The binder, a nanobody, covers a largely hydrophobic patch on a stress-response A/B barrel domain-containing protein from Chytriomycetaceae. Helices supply most of this surface, strands contribute the rest, and a few charged side chains sit among the nonpolar ones.

Target sequence: MVLIHTVAFTQLETATEAQIDAASAALSALAQSIESVEKVYFGRTFTTQRAKGYTHQLVVHLRGKDDLDVYAKHPEHVSVIQNHMVRIFDTANALAMDFEC

Starting nanobody: QVQLAETGGGLVQPGGARTLSCAASESTLVPANMGWYRQAPGKPRELVAEITFVGTTKYGDSLKGRFTISRDNAANTVNLQMNNLAPEDTALYYCNAKAVSLVRGENYWGQGTQVTVSS

Structure prediction before any mutation:
Amino acid sequence: MVLIHTVAFTQLETATEAQIDAASAALSALAQSIESVEKVYFGRTFTTQRAKGYTHQLVVHLRGKDDLDVYAKHPEHVSVIQNHMVRIFDTANALAMDFEC
Amino acid sequence: QVQLAETGGGLVQPGGARTLSCAASESTLVPANMGWYRQAPGKPRELVAEITFVGTTKYGDSLKGRFTISRDNAANTVNLQMNNLAPEDTALYYCNAKAVSLVRGENYWGQGTQVTVSS
Repeated sequence: MVLIHTVAFTQLETATEAQIDAASAALSALAQSIESVEKVYFGRTFTTQRAKGYTHQLVVHLRGKDDLDVYAKHPEHVSVIQNHMVRIFDTANALAMDFEC
Repeated sequence: QVQLAETGGGLVQPGGARTLSCAASESTLVPANMGWYRQAPGKPRELVAEITFVGTTKYGDSLKGRFTISRDNAANTVNLQMNNLAPEDTALYYCNAKAVSLVRGENYWGQGTQVTVSS
């Protein structure tokens, strides 16, 4: 079993490519710093017609539902939000979807 | 758990000014967007002002620049400076904190502080 945690973001007009690259590196590092995080995928969508104005997608593989709260509150995850995500994405309007498979 | 405590309400004359303050508990270590809403008797709760963790502000349409929101992230406080108050501003004012989370949007409310504008 794996929990598929998906988030879609809209890039802020003021965000730079250097900031996006730094966020990508910080998100990828969560697989090494948080035990329950198995994989992290993050990227810009190349399809936009049905993207509803979202520009980027994050996909995180967690072990299961019970790890979601631990992940959400984990200091390393909170640090990525505080230092990167809130500065480059419209996080208030992010779309989050989760399922197990 | 987040606990929000509002202060600064009370009776004020038309044309007067008042500053509302809201202190968040230290358990709000997760970044939060913070703001003020108000509710007059018989009316729905409405946005007064919101300020994001990084300082971006948004105001309710009816306020016409009379109100200013500010925050101090080190002190976990948010303030609402209200100027040129009118009887229409009489309401219960609520502090709000919306946790910035990529998993779920936790939303916290204070108990509210009453502002009454009367001659």

Numbering runs sequentially along each chain and follows no antibody scheme. At the start, the binder's CDR1 and CDR2 lie against the target's helical stretch from Val78 to Arg87, while CDR3 reaches target His5, Phe9 and the helix around Tyr71. Each round mutates the baseline, the best design so far. All structures are computed rather than measured, as is every verdict on binding.

## Round 1: Pro31

Consider Pro31 to Ala, which is predicted to worsen binding. In CDR1, the proline rests against target Val78 and Gln82. The alanine variant cannot be placed reliably on the target, so contacts cannot explain the loss.

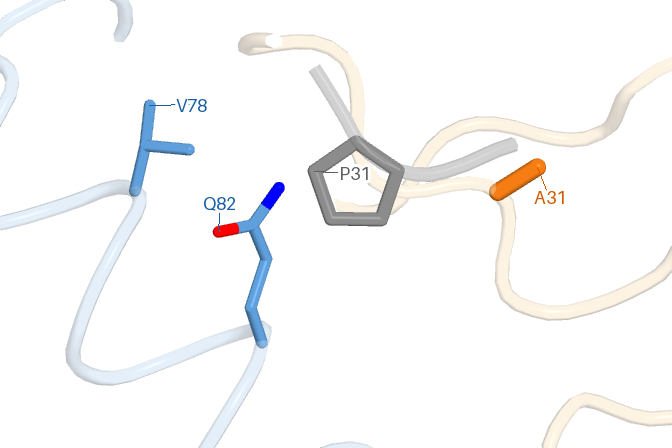
Pro31 to Ala, with the old side chain gray, the new one orange, and target Val78 and Gln82 blue. Here and below, any dashes link polar atoms that lie close in one sampled model; some don't hold up in repeat predictions, and the text doesn't count them.

## Round 2: Pro31 and Gly105

Introducing Pro31 to Ile and Gly105 to Val greatly raises predicted affinity, and both are carried forward. Ile31 makes no lasting contact, while Val105 in CDR3 grazes target Ala92. Binder Val30 now settles against target Ile81, Gln82 and Val86, although binder Val54 leaves Val86. Repacking of CDR1 may explain the gain, but neither mutation can be credited alone.

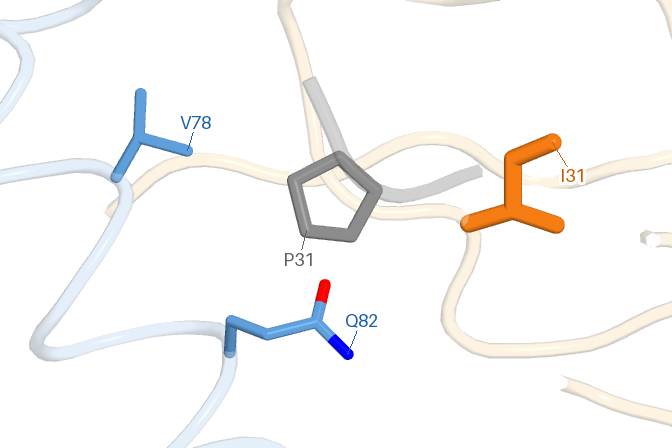
Pro31 to Ile beside target Val78 and Gln82.

## Round 3: Thr52

After Thr52 to Met, computed affinity improves, and this becomes the baseline. The CDR2 threonine had no stable partner, whereas methionine reaches target loop residues Leu12 and Asp90, probably because it is longer and more flexible. Binder Val105 also sits more snugly on target Ala92.

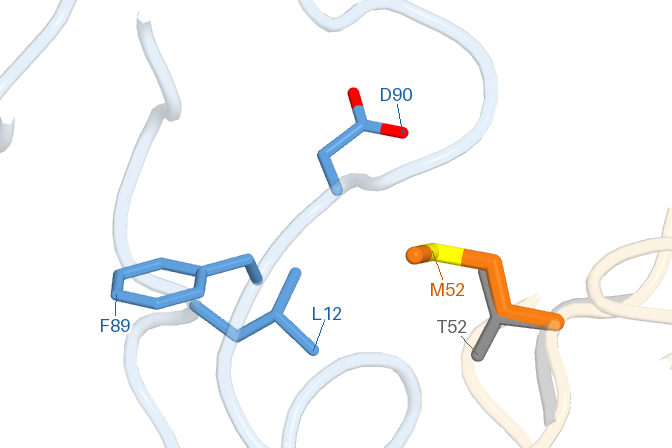
Thr52 to Met with target Leu12, Phe89 and Asp90.

## Round 4: Thr28 and Ser101

With Thr28 to Glu and Ser101 to Gln, affinity is estimated to be far below the baseline's. Either residue at 28 only brushes target Val78. In CDR3, Ser101 sits against target Ala72, while glutamine merely skims Ala72, Lys73, His77 and Ile81. Neighboring binder Leu102 loses target Leu58 and its backbone hydrogen bonds to His5 and His77, suggesting a displaced loop.

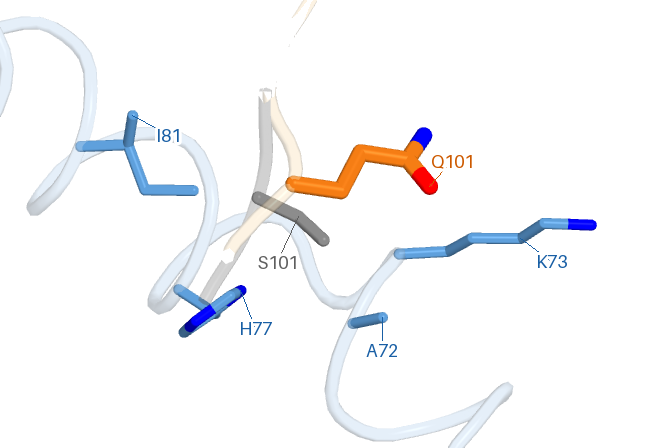
Ser101 to Gln among target Ala72, Lys73, His77 and Ile81.

## Round 5: Leu102

If we mutate Leu102 to Ser, the nanobody is expected to bind less strongly. This CDR3 leucine nestles among target Phe9, Leu58, Tyr71, His77 and Ile81. Serine hydrogen-bonds to target His5 but seems too small and polar to fill that pocket. Binder Val103 also loses target Tyr71 and Ala72.

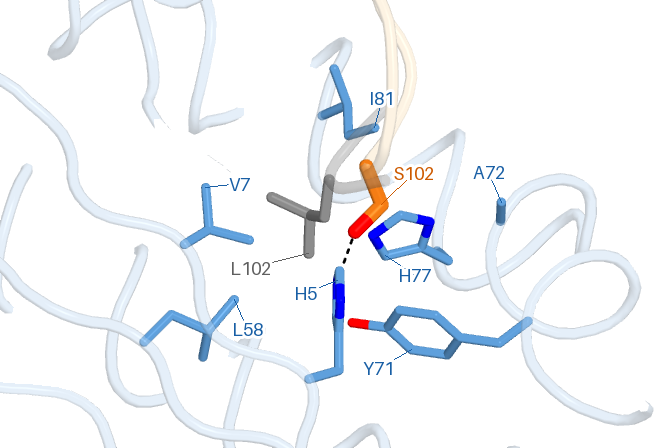
Leu102 to Ser with target His5, Leu58, Tyr71, His77 and Ile81.

## Round 6: Asn33

If Asn33 to Gln is tested, it is predicted to come out behind the baseline. The longer CDR1 amide turns a glancing contact with target Ala92 into close packing, but binder Val105 loses its hold there. The two may compete for the same space.

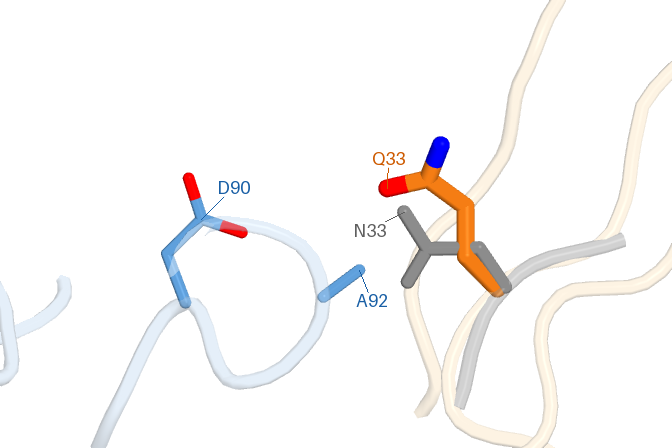
Asn33 to Gln near target Asp90 and Ala92.

## Round 7: Ala32

Consider Ala32 to Val, which sharply worsens modelled binding. The CDR1 alanine lightly touches target Val86 and Thr91; valine presses on Val86 and Ala92. Binder Val54 gains target Leu12, but binder Val30, Val100 and Leu102 lose target Val86, Ala92 and Tyr71, respectively. The added bulk probably wedges better contacts apart.

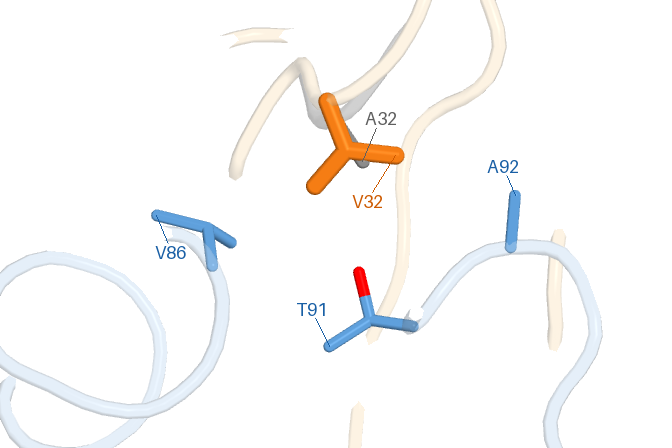
Ala32 to Val with target Val86, Thr91 and Ala92.

## Round 8: Ser101 and Leu102

Introducing Ser101 to Val and Leu102 to Gln greatly lowers predicted affinity. No dependable bound arrangement emerges, so the fate of serine's contact with target Ala72 and of the leucine's pocket is unknown. A polar amide plausibly suits that pocket poorly, but either mutation could contribute.

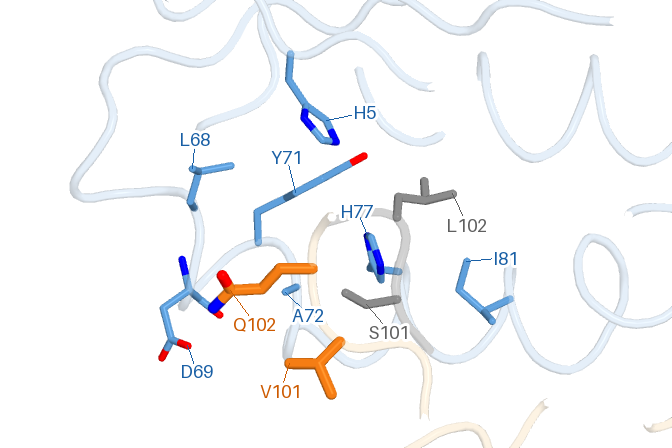
Ser101 to Val and Leu102 to Gln, overlaid on the earlier pose, with target His5, Tyr71, Ala72 and His77.

## Round 9: Asn33 and Arg104

After Asn33 to Ser and Arg104 to Phe, computed affinity is much reduced. Serine, like asparagine, just grazes target Ala92. In CDR3, phenylalanine trades arginine's salt bridge with target Asp69 for packing against Ala72. Binder Val103 gains target His5, while binder Leu102 loses target Tyr71. The missing charge pair is a likely cause, though it is not isolated.

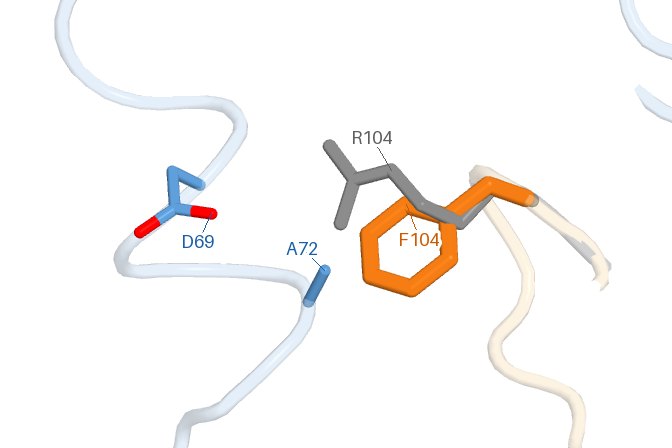
Arg104 to Phe beside target Asp69 and Ala72.

## Round 10: Val103

The Val103 to Phe variant's affinity is estimated to be far lower than the baseline's. This CDR3 valine fits against Leu68, Tyr71 and Ala72 on a target helix. Phenylalanine exchanges Tyr71 for target His5, and binder Val105 slips off target Ala92. The ring seems a poorer match for the helix surface.

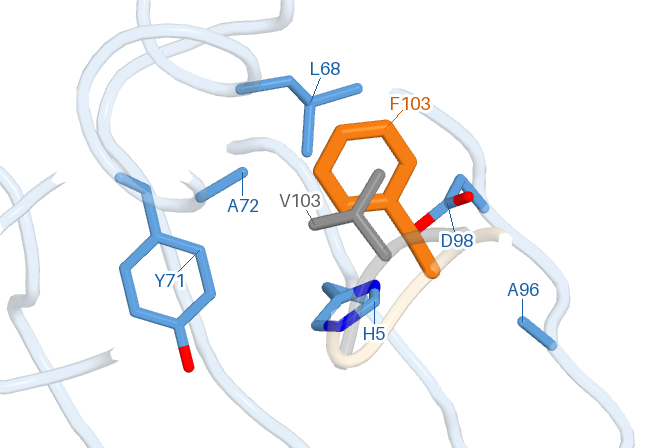
Val103 to Phe with target His5, Leu68, Tyr71 and Ala72.

## Round 11: Leu102

If we mutate Leu102 to Asp, binding is expected to weaken. Aspartate hydrogen-bonds to target His5, Tyr71 and His77 and contacts Val7, but gives up Phe9, Leu58 and Ile81. Binder Val103 loses target Tyr71 and Ala72. The polar bonds probably cannot repay the lost packing and the cost of burying a charge.

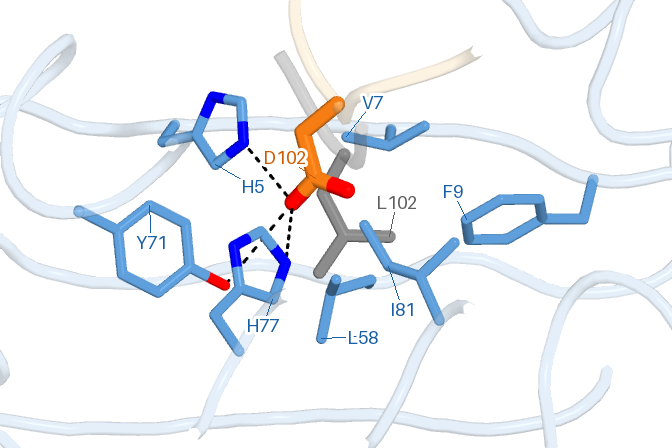
Leu102 to Asp among target His5, Val7, Tyr71 and His77.

## Round 12: Ala32 and Met52

Tested together, Ala32 to Val and Met52 to Asn are predicted to fall far behind the baseline. Val32 again presses on target Val86 and Ala92, while binder Val100 loses Ala92 and binder Leu102 loses target Tyr71. Asn52 only brushes target Leu12 and misses Asp90. Val32 alone was already very costly, so asparagine's share is unclear.

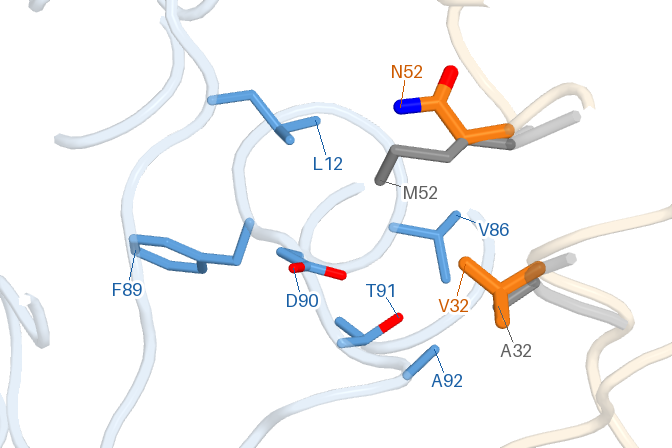
Ala32 to Val and Met52 to Asn with target Leu12, Val86, Asp90 and Ala92.

## Round 13: Ser101

Consider Ser101 to Thr, which leaves predicted binding about the same. Threonine keeps target Ala72 and adds His77, and binder Val103 picks up target His5. The extra methyl group apparently fits without clear benefit, so the baseline keeps serine.

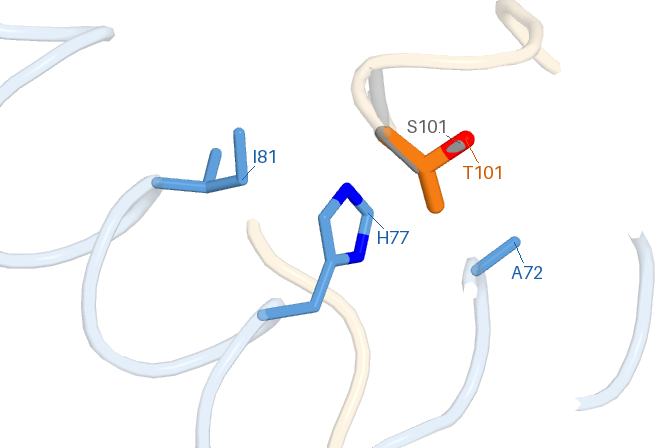
Ser101 to Thr near target Ala72, His77 and Ile81.

## Round 14: Phe53 and Val103

Introducing Phe53 to Tyr and Val103 to Leu lowers modelled affinity. In CDR2, tyrosine preserves the ring's packing against target Val86 and Arg87 and adds hydrogen bonds to Gln82 and Arg87. Leu103 swaps target Tyr71 for His5, and binder Val105 loses target Ala92. This echoes Phe103, implicating position 103 without proving it responsible.

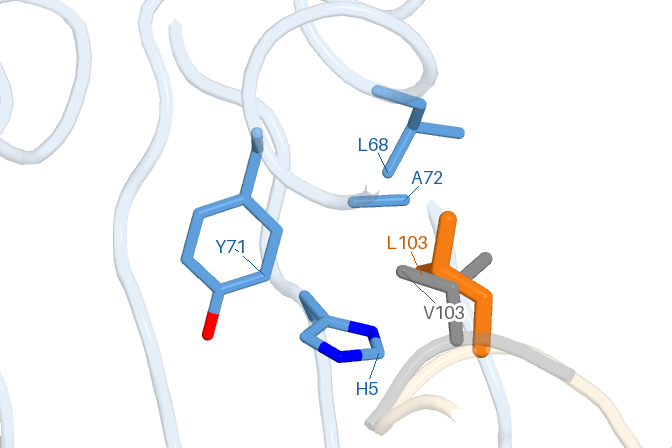
Val103 to Leu with target His5, Leu68, Tyr71 and Ala72.

## Round 15: Leu102 and Val103

After Leu102 to Asn and Val103 to Ile, computed affinity drops steeply. Asparagine hydrogen-bonds to target Tyr71 and His77, but of leucine's packing partners it retains only His77. Ile103 trades target Tyr71 for His5, so neither position now packs against that tyrosine.

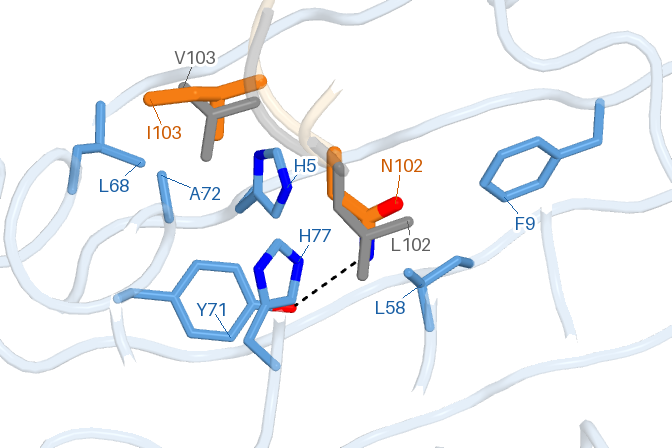
Leu102 to Asn and Val103 to Ile with target His5, Leu68, Tyr71 and His77.

## Round 16: Leu102

With Leu102 to Asn alone, affinity is estimated to be below the baseline's. Asparagine keeps the backbone hydrogen bonds and still lies against target Leu58, His77 and Ile81, but loses the aromatic Phe9 and Tyr71. The penalty is smaller than in the previous round, suggesting that Ile103 added harm there.

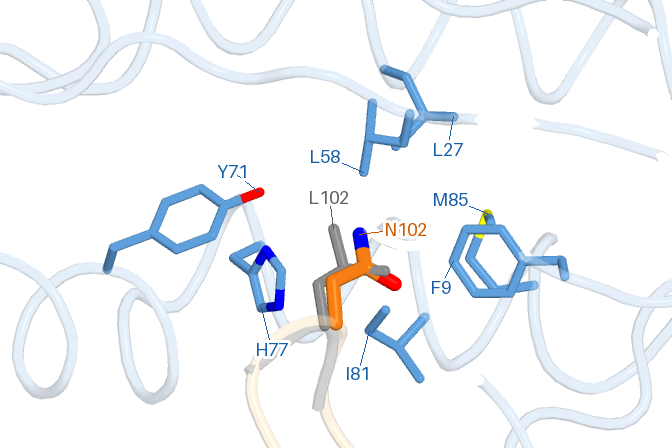
Leu102 to Asn among target Phe9, Leu58, Tyr71, His77 and Ile81.

## Round 17: Phe53 and Leu102

If we mutate Phe53 to Leu and Leu102 to Arg, binding is expected to be much weaker. Leu53 keeps target Val86 but loses Arg87. Arg102 lies outside the pocket against target Lys73, where like charges presumably repel. Binder Val103 loses target Tyr71 and Ala72, and binder Arg104 loses its salt bridge.

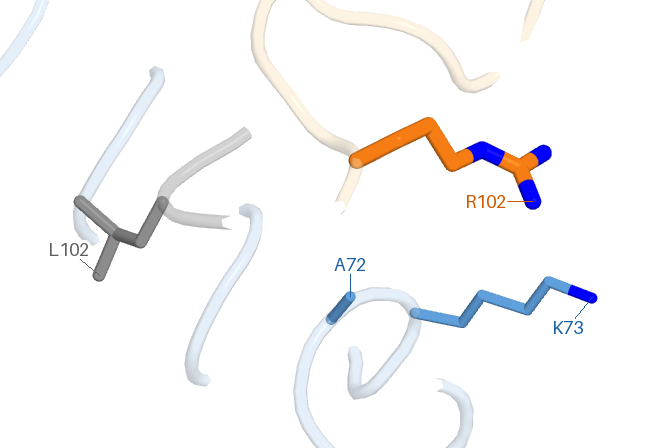
Leu102 to Arg, with the old binder overlaid on the new pose, near target Ala72 and Lys73.

## Round 18: Phe53 and Leu102

Tested together, Phe53 to Ile and Leu102 to Met are predicted to trail the baseline by a wide margin. Ile53 holds target Val86 but not Arg87. Methionine keeps target Phe9, His77 and Ile81 and reaches Met85 and Thr91, yet loses Leu58, Tyr71 and the backbone bond to His77. Both replacements are hydrophobic, so shape probably matters at one or both sites.

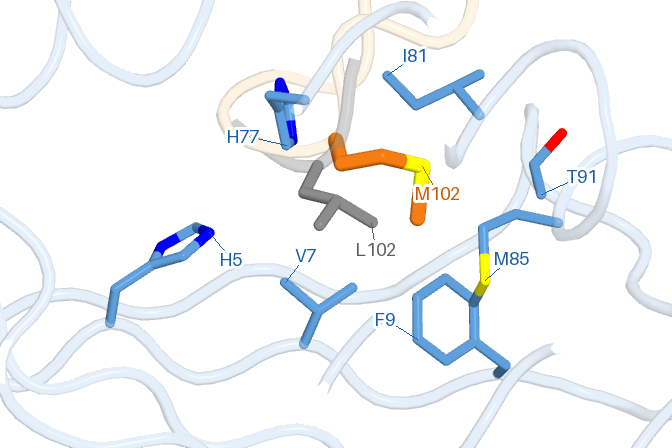
Leu102 to Met with target Phe9, His77, Ile81, Met85 and Thr91.

## What this target wants

The best design comes from round 3. It carries Pro31 to Ile, Thr52 to Met and Gly105 to Val, has a confidently modelled interface, and is predicted to bind far better than the start.

Final nanobody: QVQLAETGGGLVQPGGARTLSCAASESTLVIANMGWYRQAPGKPRELVAEIMFVGTTKYGDSLKGRFTISRDNAANTVNLQMNNLAPEDTALYYCNAKAVSLVRVENYWGQGTQVTVSS

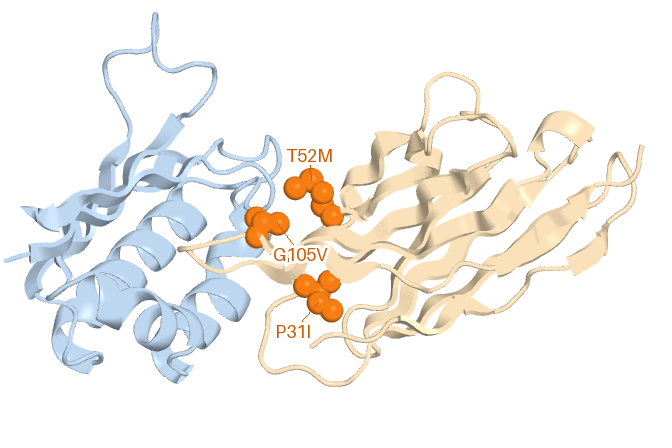
The final complex, with the target pale blue, the binder pale orange and the mutated side chains as orange spheres.

The predictions favor an interface centered on the binder's CDR3. Leu102 fills the target pocket formed by Phe9, Leu58, Tyr71, His77 and Ile81, with its backbone bonded to His5 and His77. Around it, they favor a small serine or threonine at 101, a compact valine at 103, and probably a positive charge at 104 facing target Asp69.

Hydrophobic contacts extend this core. Binder Val100 and Val105 cover target Ala92, binder Met52 reaches target Leu12, and binder Val30 and Phe53 share target Val86. An aromatic ring at 53 appears to preserve contact with target Arg87, while binder Ile31 and Val105 are supported only as a pair.

The predictions disfavor extra bulk at binder positions 32, 33 and 103, and polar or charged side chains at 102, even those that make new hydrogen bonds.